The binder covers a surface of a DUF3168 domain-containing protein where a helix lies beside the edge of a β-sheet. A structure prediction model, not a laboratory experiment, supplies every structure and every effect on binding described here.

Target sequence: MKKIQAINELYNSIYEALKANSDLRKYVTNIYDYLPKQVTIPYLRLRAVNYSNLHMLSNFATKARFSCDIYTYHINSMFAIIRHINLILKSIEGFSSEVILESNCAMDQHDEILHSTINFDILIKGGDNEQITAKN

Starting minibinder: MKTREITVTGQIITFDEAQALMAALVARARRNDGSAEANYRMLPDDPRDLVVADPRLVYQEPD

The binder's first helix rests against target I75, F79 and R83, while its third strand pairs with the target strand from L101 to M107. All swaps are in the 63-residue binder, and higher residue numbers belong to the target. Each candidate is made from and compared with the incumbent, the best design so far, and its swaps are kept only if it ranks better.

Candidate 1 swaps Q to K at position 19, which touches F79, and A to L at position 36, whose backbone pairs with M107. It ranks worse. Both contacts persist and K19 reaches N76, but neighboring contacts with I75 and A106 disappear, suggesting a disturbed fit.

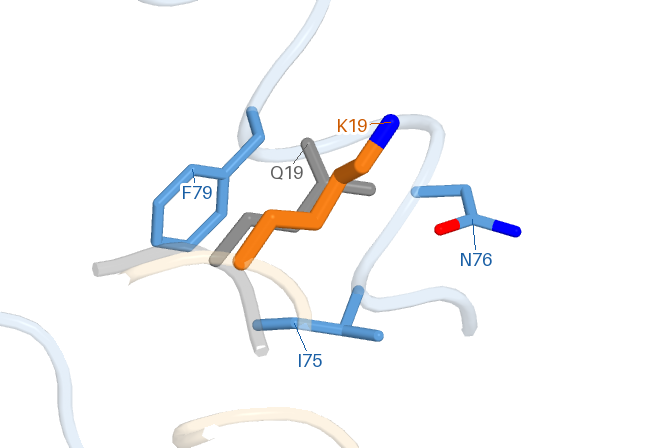
Q to K at position 19, with the old side chain gray, the new one orange and target I75, N76 and F79 blue. Only one of the repeated predictions is pictured each time, with dashes for its possible hydrogen bonds; the text goes by what most predictions agree on, which may be fewer bonds.

Candidate 2 changes N to I at position 39, which hydrogen-bonds to N104, and Y to S at position 40, which lies against F79 and pairs with S103. The predicted loss is large. No reliable binding arrangement emerges, perhaps because serine cannot replace the ring's packing.

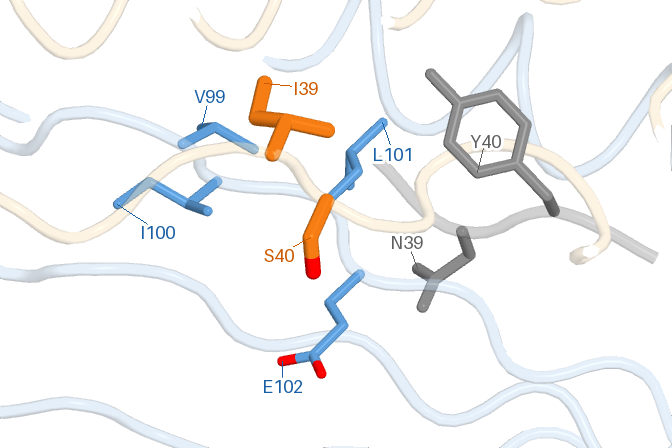
Y to S at position 40 and N to I at position 39, old binder overlaid on the new pose, near target V99 to E102.

In candidate 3, Q to V at position 19, beside F79, accompanies M to Y at position 42, which touches and pairs with L101. It ranks far worse. V19 still meets F79, but Y42 leaves L101 for N86, which may unfasten that end of the paired strands.

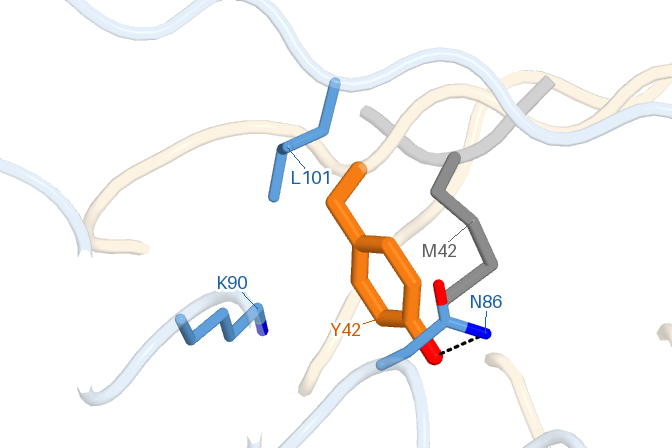
M to Y at position 42, with target N86, K90 and L101.

Candidate 4 combines A to R at position 36, opposite M107, with Y to W at position 40, against F79. It is predicted to bind much more weakly. Its placement is uncertain, and either larger side chain could crowd the interface.

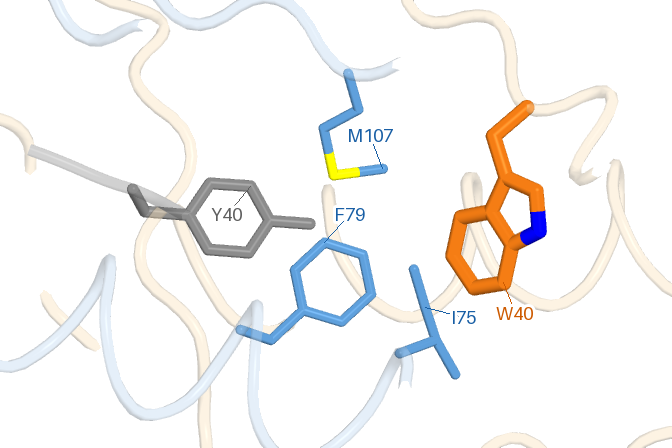
Y to W at position 40, old binder overlaid on the new pose, near target I75, F79 and M107.

Candidate 5 swaps D to A at position 16, a salt-bridge partner of R83, and A to R at position 38, which pairs with C105. The predicted effect is strongly negative, with no dependable pose. The missing charge or arginine's bulk could be responsible.

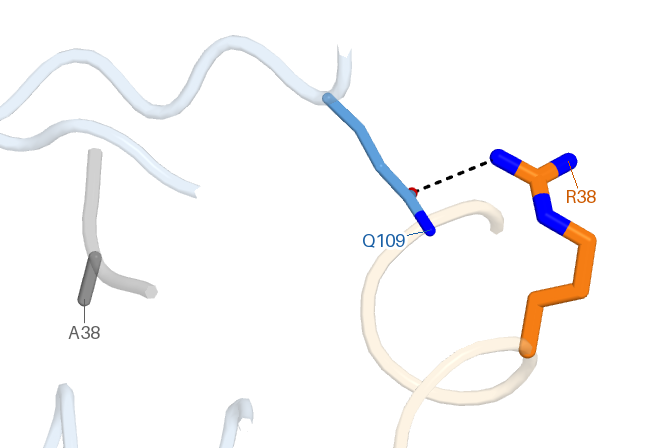
A to R at position 38, old binder overlaid on the new pose, near target Q109.

Candidate 6 changes Y to F at position 40, against F79, and D to E at position 49, salt-bridged to R83. It ranks better and becomes the incumbent. F40 keeps its contacts and adds C105, E49 retains the bridge, and M42 gains N86, although N39 loses its hydrogen bond to N104. A ring without a hydroxyl may suit this nonpolar patch, but neither swap is tested alone.

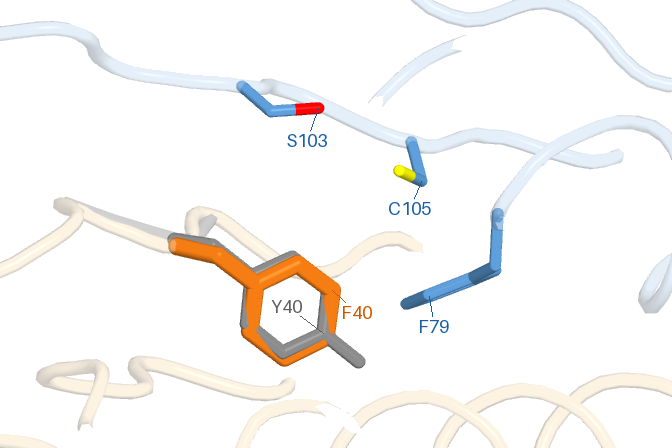
Y to F at position 40, with target F79, S103 and C105.

Candidate 7 alters two neighbors of F79: Q to A at position 19 and F to W at position 40. A large predicted loss follows. Both still touch F79 and W40 adds packing on S103, but M42 loses its packing against L101, as does S35 against D108. The larger ring may displace the strand.

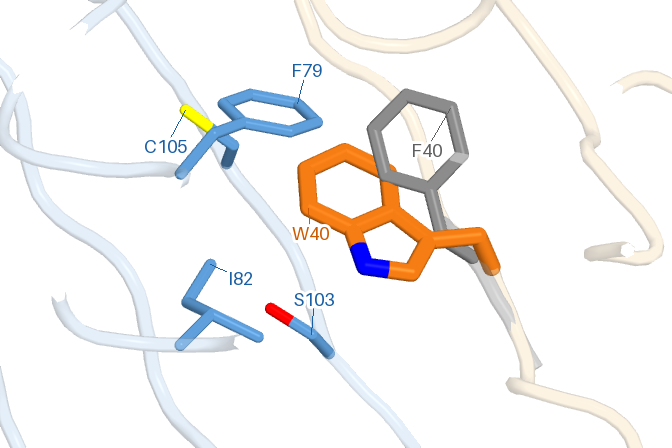
F to W at position 40, with target F79, I82, S103 and C105.

Candidate 8 carries D to L at position 33, which grazes Q109, and R to A at position 41, which rests on I100 and E102. It ranks far worse and cannot be placed reliably. Removing a long, positive side chain beside acidic E102 may contribute.

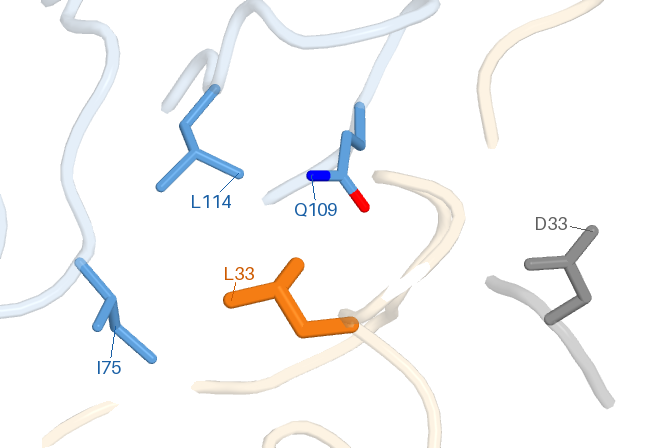
D to L at position 33, old binder overlaid on the new pose, near target I75, Q109 and L114.

Candidate 9 swaps R to H at position 30, lightly touching M107, D111, E112 and L114, and D to S at position 33, near Q109. It is predicted to bind more weakly. H30 only brushes E112, S33 has no lasting contact, and packing on A106, D108 and L114 thins elsewhere. The shorter side chains may lack the necessary reach.

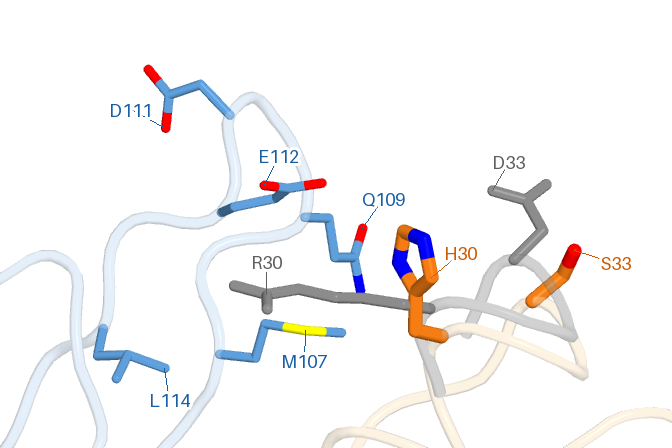
R to H at position 30 and D to S at position 33, with target M107, Q109, E112 and L114.

Candidate 10 changes M to L at position 22, amid I75, F79, C105 and A106, and M to E at position 42, against N86 and L101. The predicted effect is negative. E42 forms a salt bridge with K90 and hydrogen-bonds to the L101 backbone, while L22 reaches only F79 and C105. Lost packing apparently outweighs the polar gains.

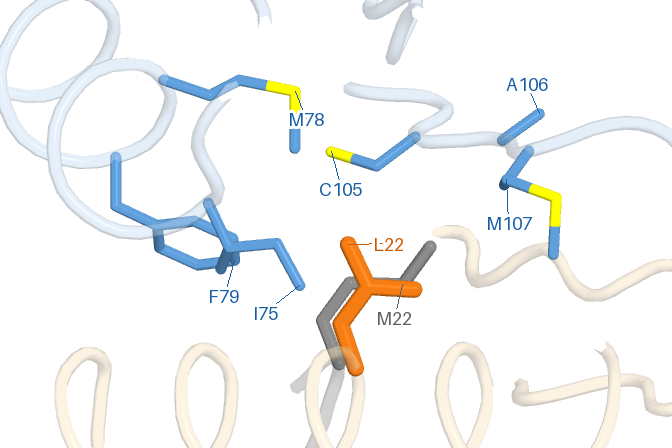
M to L at position 22, with target I75, F79, C105 and A106.

In candidate 11, R to Y at position 30, near E112, joins A to Y at position 36, paired with M107. It ranks far worse. The rings contact E112 and M107 respectively, but the backbone bond to M107 and several helix contacts vanish, suggesting that added bulk pries the partners apart.

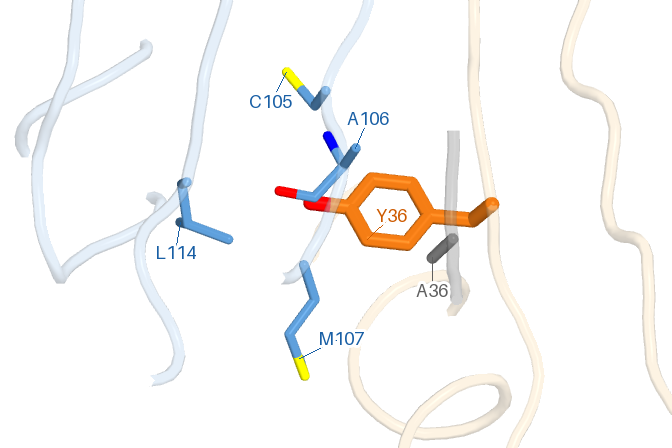
A to Y at position 36, with target C105, A106, M107 and L114.

Candidate 12 swaps M to F at position 22, amid I75, F79, C105 and A106, and N to Q at position 32, which has no persistent target contact. It is predicted to bind more tightly, and both swaps carry forward. F22 keeps those neighbors and adds M78, while V26 gains I75. Since Q32 stays unengaged, better filling of the hydrophobic groove is the likelier explanation.

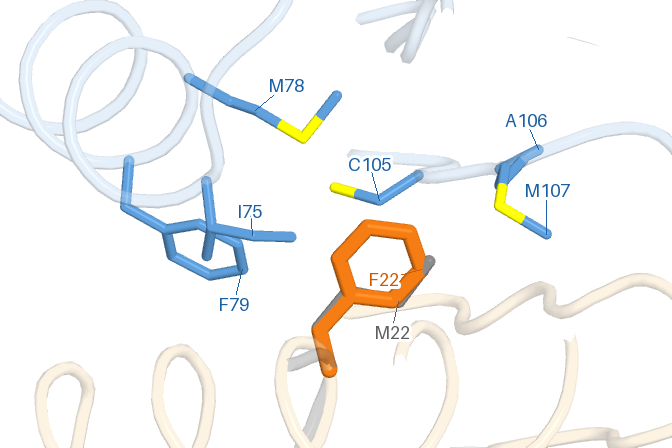
M to F at position 22, with target I75, M78, F79, C105 and A106.

Candidate 13 combines F to Y at position 40, against F79 and C105, with M to R at position 42, against N86 and L101. The pair is predicted to destabilize the complex greatly, and the pose becomes uncertain. The starting design accommodates Y40, so suspicion falls more on arginine, possibly repelled by K90.

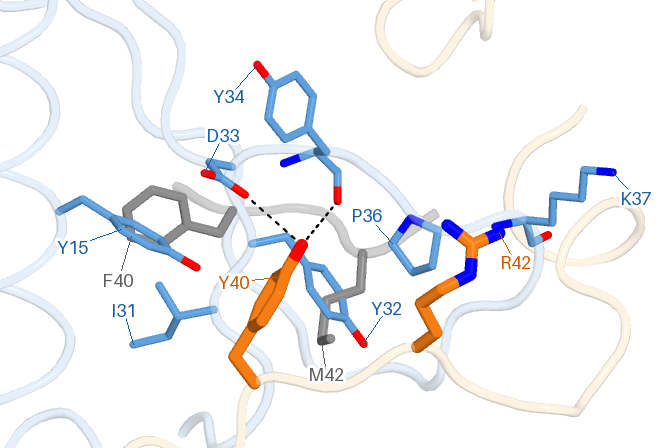
F to Y at position 40 and M to R at position 42, old binder overlaid on the new pose, near the target's Y15, Y32, D33 and Y34.

Candidate 14 changes D to L at position 33, hydrogen-bonded to Q109 and H110, and A to G at position 38, paired with C105. The ranking is essentially unchanged, so the incumbent stays. The H110 bond goes, but the backbone bonds to Q109 and C105 survive. Tolerance of L33 here hints that losing R41 drives the result for candidate 8.

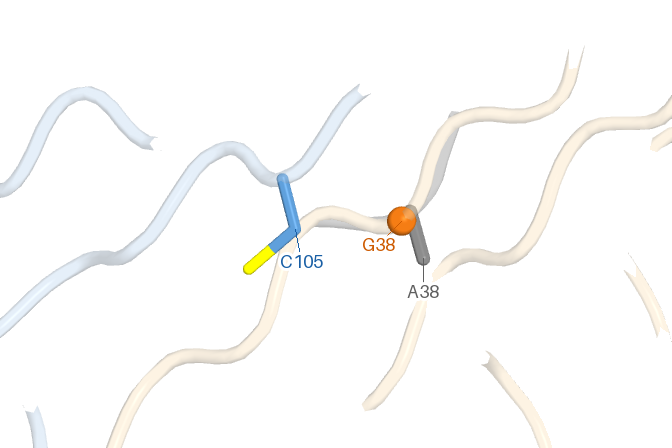
A to G at position 38, with target C105.

Candidate 15 carries F to L at position 15, which covers F79, I82 and R83, and Q to E at position 32, off the interface. It ranks worse. E32 remains unengaged and L15 misses I82, probably because leucine spans less of the target helix.

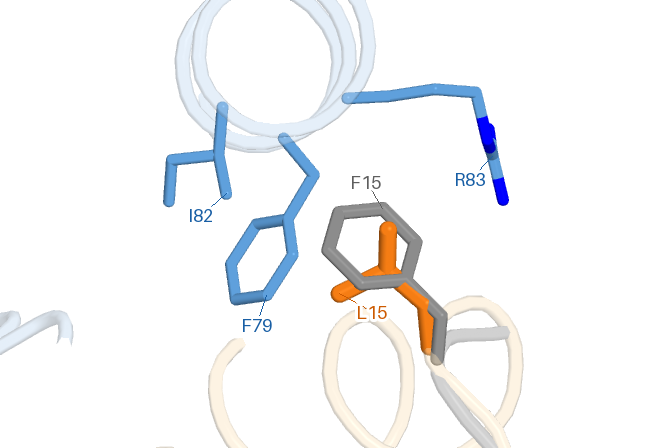
F to L at position 15, with target F79, I82 and R83.

Candidate 16 swaps F to M at position 22, in the groove by M78, and R to W at position 30, which touches M107 and bonds to the E112 backbone. The result is a predicted loss. The binder shifts: M22 meets I75, F79 and M107, W30 leans on E112, and A38 now pairs with M107. Either swap might cause this slip along the strand.

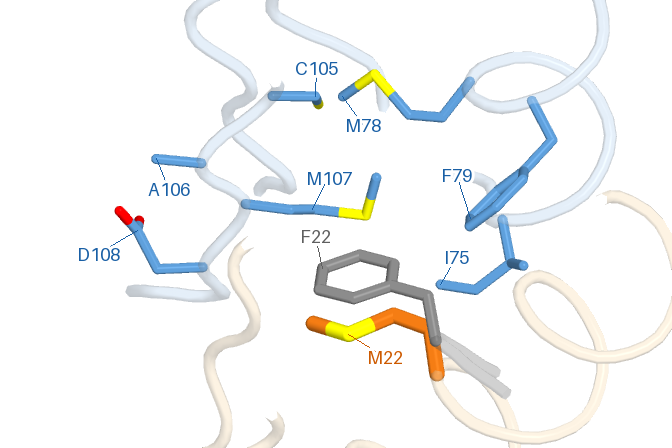
F to M at position 22, with target I75, M78, F79 and M107.

Candidate 17 changes N to T at position 39, touching E102, and F to H at position 40, against F79 and C105. It ranks far worse. No trustworthy pose remains, plausibly because histidine is too polar for this patch.

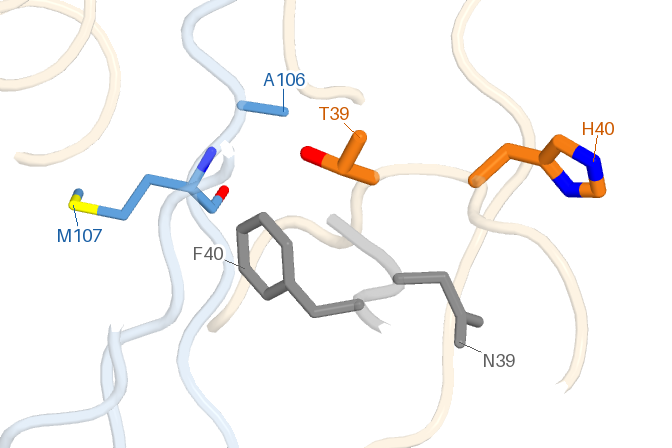
F to H at position 40 and N to T at position 39, old binder overlaid on the new pose, near target A106 and M107.

The best design overall is candidate 12, which carries F22, Q32, F40 and E49 and ranks far better than the start, with a confidently predicted interface.

Final sequence: MKTREITVTGQIITFDEAQALFAALVARARRQDGSAEANFRMLPDDPRELVVADPRLVYQEPD

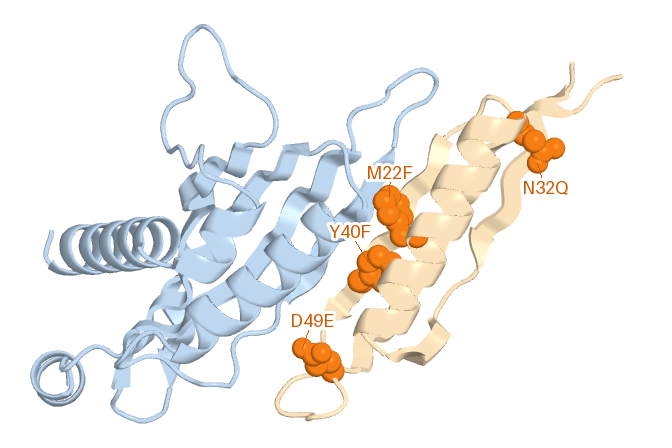
The final complex, with the target pale blue, the binder pale orange and side chains that differ from the start as orange spheres.

The predictions favor a binder that pairs with the target's strand edge through the backbone at positions 36, 38, 40 and 42 and covers the adjacent surface around F79 with phenylalanines at 15, 22 and 40. They also favor small residues at 36 and 38, methionine at 42 against L101, arginines at 30 and 41, and acidic side chains at 16 and 49 facing R83. They disfavor bulk at 36 or 38, tryptophan, histidine or serine at 40, smaller hydrophobic residues at 15 or 22, and charged or aromatic replacements at 42. Because all swaps come in pairs, each single-position preference remains an inference.